# Mutating an antibody Fv against a metal-associated protein

The target is a metal-associated protein from Actinomycetes: MPSNVTAPVTTAYAVAGMSCGHCSATLTRVIGELDGVTGVDVQHDTGRVTVTADAEPDDAAIAEVVDEAGYELTGRV

The starting Fv has these variable domains: VH: DVQLVESGGGLVQPGGSRKLSCSASGFTFSDDVMHWVRQAPEKGLEWVAYINQNGNTKYYADTVKGRFTISRDDPKNTLFLQMTSLRSEDTAMYYCVRDKFERLGFIIDFWGQGTTLTVSS VL: DIVMTQATSSVPVTPGESVSISCRSSKSLEERPGFDDLYWFLQRPGQSPQLLIYRASTRASGVPDRFSGSGSGTAFTLTISRLEAEDVGVYYCMQSLDYTATFGAGTKLELK

Predicted starting complex, target first:
């Protein structure tokens, strides 16, 4: 039997308030700890955060951990 | 107890190559960002390189960009600095530096004892 | 690059006095409200640098309370009250806000 049939989902978000490499490492860690997240790419220059997950990500959960880290999820891009 | 132990320094001729190592123990190495920082004899501190916890984001000082490569081997708890095209101004004590993840961010909190590189004819 | 300036290179000191060391940055170090990405390190003779203060004013674990950090934005001060002989060495400020973390040139405290 197939044990896992998942198609990774990649979703891009805009995050305000980041300016440096520490922002990238922090966001990578806190978003990456969410269930189902398998990859996080942070472009601090643009504020673009790309999340790869096992299924459609929970935007509210991402917004919450981003807010707790001191940044603001402004939406999908 | 947290330990960072640098090795691989020594005497190198200009134009030569050298790979520094830093062995980490007493903490979860894969959780943390790591840096190399150097100090020329009788001089101040100069940041050299950064590698994030995943190893997929690296930054370098302009003075070393294109010549130095930072890398990590998390299963072996080891940080590396591969140096090529060495110059006399690269002569320094090289420190391995931990940038530890705390709840809401990273904090540069621990320095190794250093390894000395001397670039001289 | 963010330039970190420690205008004073050397300060002769006497144990028991209070000393302040200044640091200025070419750009605001505020990463987010209440978080200025400014460090103070002490390098005692023959030793590796040691963390004293992070986030401009937070003392690292084990650092005596005679060390205090203050300031925000572009101007920061390290104050040592009741200085002890063991406090001599070179004090560096550092920012880690930008890609290229940078240090001040250092301020050396030395006994008169």
């Amino acid at each position: 039997m197939p044990s896992n049939v998942t198609a990774p989902v990649t979703t891009a978000y805009a995050v305000a308030g980041m300016s440096c490499g520490h922002c990238s490492a922090t966001l990578t860690r806190v978003i990456g700890e969410l269930d189902g997240v398998t990859g996080v790419d942070v472009q601090h220059d643009t504020g673009r955060v790309t999340v790869t997950a096992d299924a459609e990500p929970d935007d509210a959960a991402i917004a919450e951990v981003v807010d707790e880290a001191g940044y603001e999820l402004t939406g999908r891009v | 107890d947290v330990q960072l132990v640098e090795s691989g320094g020594g005497l190198v001729q200009p134009g030569g190559s050298r790979k520094l190592s830093c062995s980490a123990s007493g903490f979860t190495f894969s959780d943390d960002v790591m840096h190399w920082v150097r100090q020329a004899p009788e001089k101040g501190l100069e940041w050299v390189a950064y590698i994030n916890q995943n190893g997929n984001t690296k930054y370098y000082a302009d003075t070393v960009k294109g010549r130095f490569t930072i890398s990590r081997d998390d299963p072996k708890n080891t940080l590396f600095l591969q140096m090529t095209s060495l110059r006399s101004e690269d002569t320094a004590m090289y420190y391995c530096v931990r940038d530890k993840f705390e709840r809401l961010g990273f904090i540069i909190d621990f320095w190794g004892q250093g390894t000395t590189l001397t670039v001289s004819s | 690059d963010i330039v970190m300036t420690q205008a004073t290179s050397s300060v002769p000191v006497t144990p028991g006095e209070s000393v302040s060391i200044s640091c200025r940055s070419s750009k605001s170090l505020e990463e987010r409200p209440g978080f200025d990405d400014l460090y103070w390190f002490l390098q005692r003779p023959g030793q590796s640098p040691q963390l004293l203060i992070y986030r401009a004013s937070t003392r690292a674990s084990g650092v005596p309370d005679r060390f205090s950090g203050s300031g925000s934005g572009t101007a920061f001060t390290l104050t040592i009250s009741r200085l002890e002989a063991e406090d001599v060495g070179v004090y560096y400020c550092m920012q880690s806000l930008d890609y290229t973390a940078t240090f001040g040139a250092g301020t050396k405290l030395e006994l008169k």

Heavy- and light-chain residues carry the prefixes H: and L:, target residues carry none, and numbering runs sequentially along each chain. All structures and binding effects here are model predictions, not experimental findings.

The site includes a loop bearing C20, G21 and H22, the following helix with A25, T26 and R29, and nearby H44. At the start, H:D99, L:D37 and L:S96 hydrogen-bond to H22, while H:F101 and H:F106 cover the helix and H:D31 forms a salt bridge with R29. Each candidate is compared with the working design, the best so far.

## Candidate 1: H:L104->M/H:F106->S/L:S96->M/L:D98->Y

The predicted effect on affinity is strongly detrimental. The candidate has no reliable pose, so its contacts are unknown. Serine probably cannot replace the ring of H:F106 against A25 and T26, but any of the mutations could contribute.

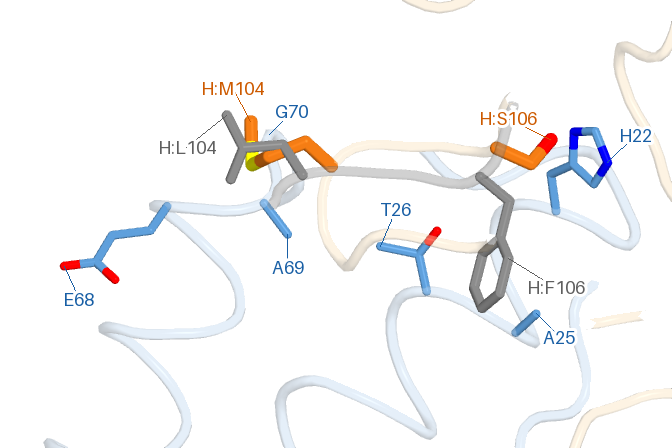
H:F106->S/H:L104->M overlaid on the earlier pose near A25, T26 and A69, with old side chains gray, new ones orange and target residues blue. These views use one predicted model apiece and draw its polar contacts as dashes; the text goes by what most predictions agree on, which may be fewer bonds.

## Candidate 2: H:F106->I/L:L97->F/L:D98->E/L:Y99->F

In a word, the prediction is worse. The contacts of H:F106 with the helix, L:L97 with C20 and L:Y99 with H44 are all put at risk, and no dependable pose emerges. Keeping these positions hydrophobic is evidently not enough in this combination.

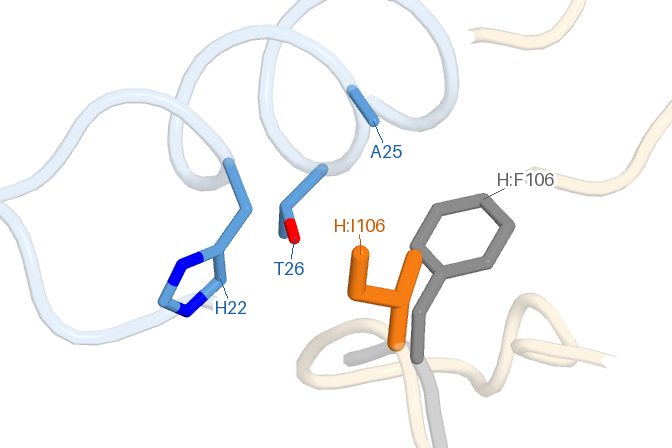
H:F106->I beside H22, A25 and T26.

## Candidate 3: H:Y50->T/H:Y59->N

This candidate is predicted to bind about as well as the working design, which stays. H:Y50 only grazes G21, H22 and A25, and H:Y59 only grazes H44. Their smaller replacements make no lasting contact, suggesting that the rings contribute little at this stage.

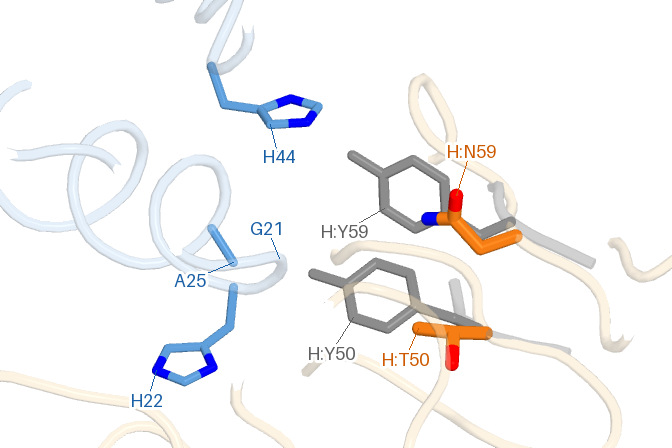
H:Y50->T/H:Y59->N with G21, H22, A25 and H44.

## Candidate 4: L:R32->A/L:Y99->W

The model expects a looser binder. Alanine cannot reproduce the hydrogen bonds from L:R32 to Y71 and the A69 backbone, while tryptophan enlarges the ring beside H44. With the pose uncertain, the two effects cannot be separated.

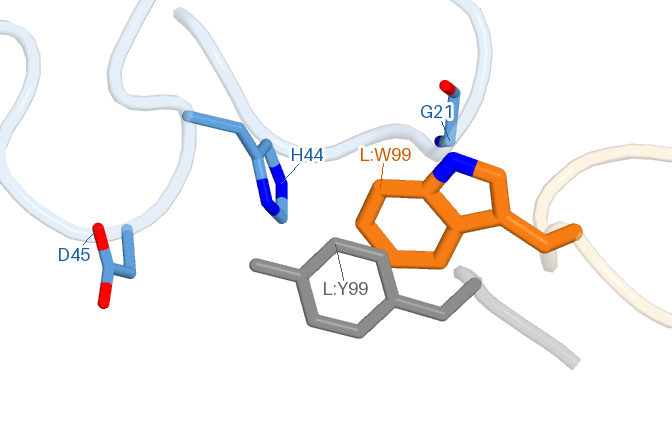
L:Y99->W near G21, H44 and D45.

## Candidate 5: H:D99->E/L:Y99->G

The modelled interaction is neither stronger nor weaker, so neither mutation is kept. The longer H:E99 retains the hydrogen bond to H22 and also rests against it. Glycine gives up the packing with H44, but H:Y59 gains a hydrogen bond there, and new helix contacts may also compensate.

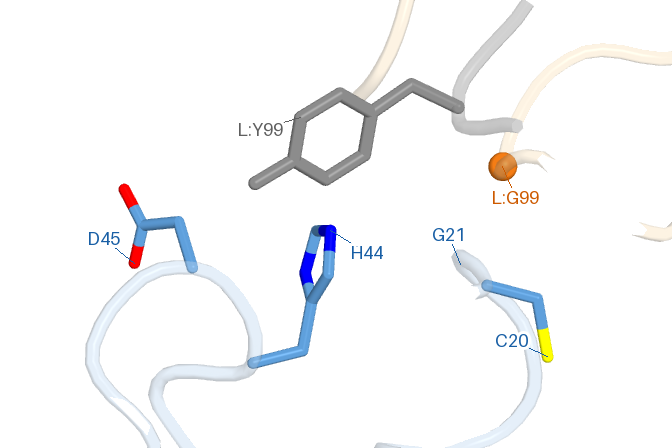
L:Y99->G near C20, G21 and H44.

## Candidate 6: H:Y50->P/H:D99->E/H:F101->T/L:R32->K

After these mutations, predicted affinity is lower. The model cannot place the binder with confidence. Threonine removes the ring lying against R29 and V30, lysine offers fewer hydrogen-bond donors than arginine, and proline may distort the backbone. Each is a plausible cost.

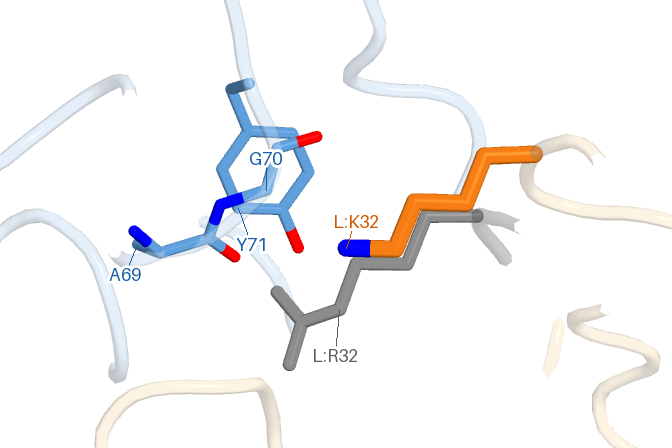
L:R32->K beside A69, G70 and Y71.

## Candidate 7: H:F101->W/L:Y99->K

The expected effect on affinity is beneficial, and this becomes the working design. H:W101 keeps the contacts with R29 and V30 and extends to T26, whereas L:K99 merely brushes G21, H44 and D45. H:Y59 gains a hydrogen bond to the G21 backbone, H:F106 trades T26 for H22, and L:R32 loses G70 and Y71. Broader helix coverage may explain the gain, though neither mutation is tested alone.

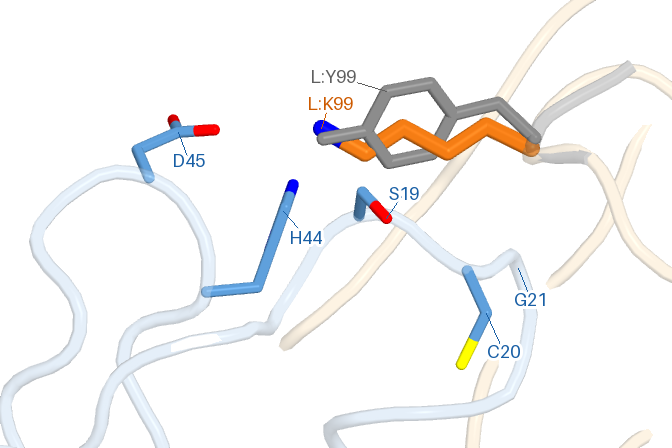
L:Y99->K near G21, H44 and D45, with the old binder overlaid on the new pose.

## Candidate 8: H:Y59->L/L:L97->R

The prediction is neutral, and the working design stands. L:R97 preserves the backbone-to-backbone hydrogen bond with G21 and adds a bond to S19. Leucine, however, loses the hydrogen bond from H:Y59 to G21 and its packing with H44. Gain and loss may cancel.

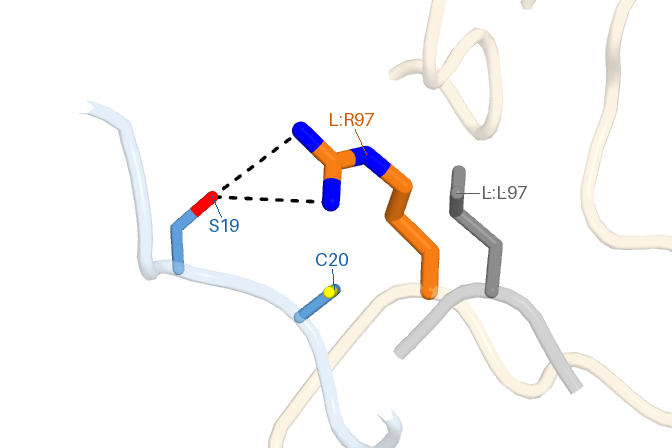
L:L97->R beside S19 and C20.

## Candidate 9: H:N54->E/L:E31->R/L:L97->I/L:K99->R

This candidate is computed to be a far worse binder. No trustworthy pose shows why. Three of the replaced residues touch the target only lightly, and L:L97 binds G21 through its backbone, so the old contacts explain little.

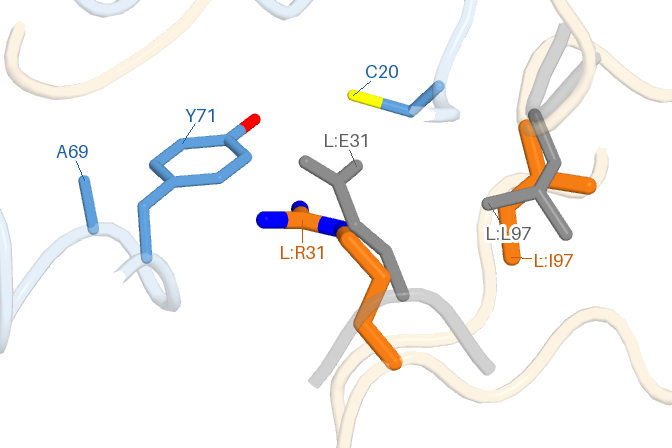
L:E31->R/L:L97->I overlaid on the earlier pose near C20, A69 and Y71.

## Candidate 10: H:N54->I/H:D99->K/H:F106->Q/L:K99->Y

The model expects a much looser binder. Its placement is unresolved, but two H22 partners are replaced together. Lysine cannot accept a hydrogen bond from histidine as H:D99 can, and glutamine lacks the aromatic face of H:F106.

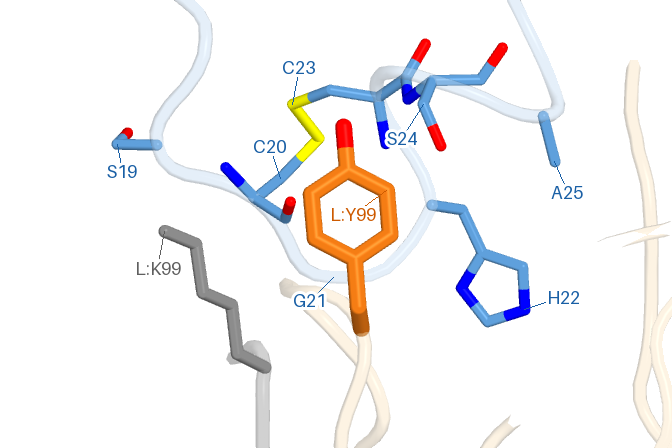
L:K99->Y overlaid on the earlier pose near S19, C20, G21 and H22.

## Candidate 11: H:F106->W

The predicted interaction is stronger, and the mutation is carried forward. Tryptophan keeps the packing against H22 and A25 and adds a hydrogen bond to T26, while H:T57 gains contact with S24. Here a single mutation can take the credit. The indole probably suits this spot because it combines a broad face with an NH donor, which serine, isoleucine, glutamine and phenylalanine cannot do.

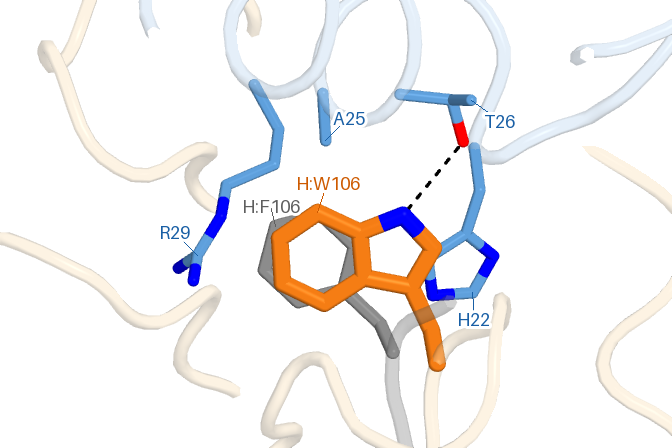
H:F106->W with H22, A25, T26 and R29.

## Candidate 12: H:Y50->V/L:S96->K

Computed affinity falls sharply. H:Y50 by now hydrogen-bonds to the G21 backbone and lies against H22, and valine does neither. L:K96 gains a backbone hydrogen bond to H22, but H:D99 loses its packing there. The tyrosine may matter more than in candidate 3, or the lysine may disturb the surroundings of H22.

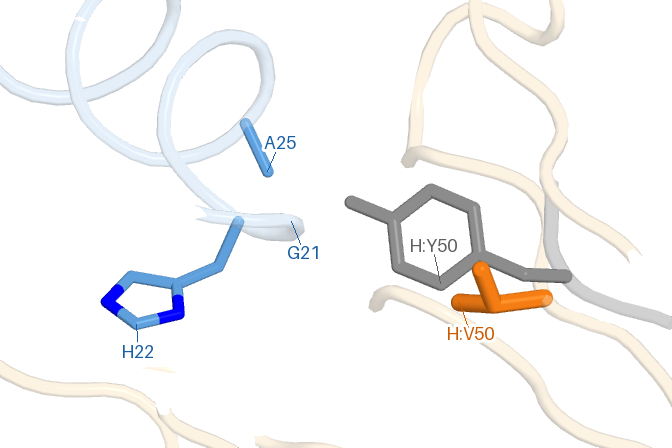
H:Y50->V near G21, H22 and A25.

## Candidate 13: L:E31->L/L:L97->R

The modelled effect is beneficial, and both mutations join the working design. L:L31 settles against C20, which glutamate hardly reached, and a nonpolar side chain plausibly suits cysteine better. L:R97 keeps the G21 backbone bond and adds one to the S19 backbone. As in candidate 8, the arginine's own share is not isolated.

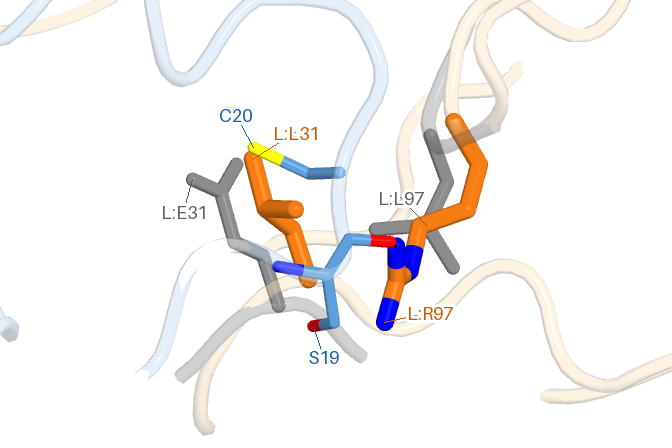
L:L97->R/L:E31->L beside S19 and C20.

## Candidate 14: H:R103->E

In a word, the forecast is neutral, so arginine stays. Neither residue holds a contact with the target, which probably explains why a charge reversal matters so little.

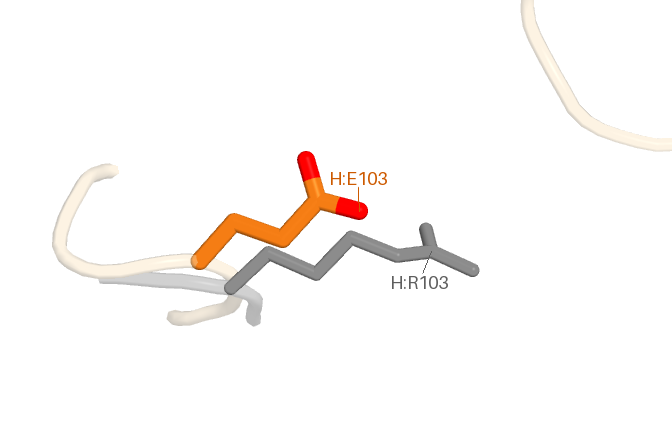
H:R103->E, with no target residue close enough to draw.

## Candidate 15: H:N56->L/H:I107->V/L:G34->D/L:K99->W

This candidate is predicted to bind better and becomes the working design. L:K99, by now touching H44 and salt-bridged to D45, gives way to a tryptophan that spans S19, C20, G21 and H44 and hydrogen-bonds to H44. H:L56 exchanges a hydrogen bond to D41 for packing, while H:V107 and L:D34 make no lasting contact. H:Y59 gains a bond to H44 but loses its packing with G21, and H:N52 and H:T57 lose bonds to S24.

The broad tryptophan contact is a plausible source of the gain. However, the same residue appears in the unsuccessful candidate 4, so context or accompanying mutations matter.

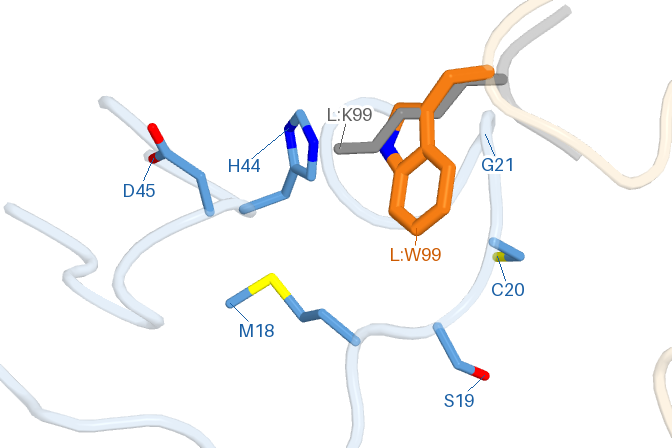
L:K99->W with S19, C20, G21, H44 and D45.

## Candidate 16: H:L56->I/L:D98->S

The model expects a looser binder. Isoleucine still rests against D41, serine skims G21 as aspartate did, and H:T57 regains its bond to S24. These contacts do not explain the decline.

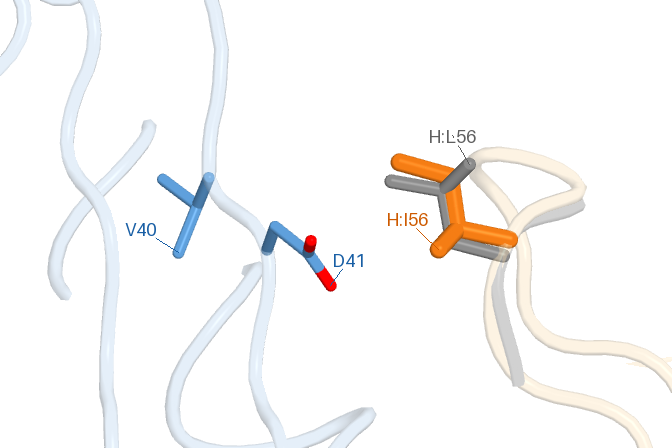
H:L56->I beside V40 and D41.

## The resulting design and what the target favors

Candidate 15 is the best overall, with a confidently modelled interface and far better predicted binding than the start: VH: DVQLVESGGGLVQPGGSRKLSCSASGFTFSDDVMHWVRQAPEKGLEWVAYINQNGLTKYYADTVKGRFTISRDDPKNTLFLQMTSLRSEDTAMYYCVRDKWERLGWVIDFWGQGTTLTVSS VL: DIVMTQATSSVPVTPGESVSISCRSSKSLELRPDFDDLYWFLQRPGQSPQLLIYRASTRASGVPDRFSGSGSGTAFTLTISRLEAEDVGVYYCMQSRDWTATFGAGTKLELK

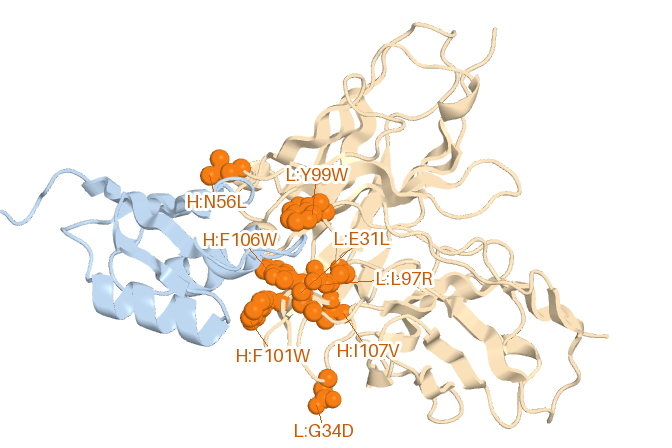
The final complex, with the target pale blue, the binder pale orange and side chains that differ from the start as orange spheres.

The predictions favor broad aromatic side chains on the helix: H:W101 against T26 and R29, and H:W106 across H22, A25 and R29 with a hydrogen bond to T26. Only H:W106 is supported by a single mutation. At H22, they favor an acidic hydrogen-bond acceptor at H:D99, with the ring of H:Y50 alongside.

Around the cysteine loop, the favored combination is nonpolar L:L31 against C20, L:R97 bonding to the S19 and G21 backbone, and L:W99 reaching across to H44, which H:Y59 also engages. CDR-H2 completes the interface, with H:Q53 and H:N54 bonding to the backbone of A25 and V40, and H:L56 resting against D41.

The predictions argue against removing the rings at H:101 and H:106 or placing lysine beside H22 at H:99 or L:96, although this evidence comes entirely from combined mutations. They offer no gain from reversing the charge at H:103, which lies away from the target.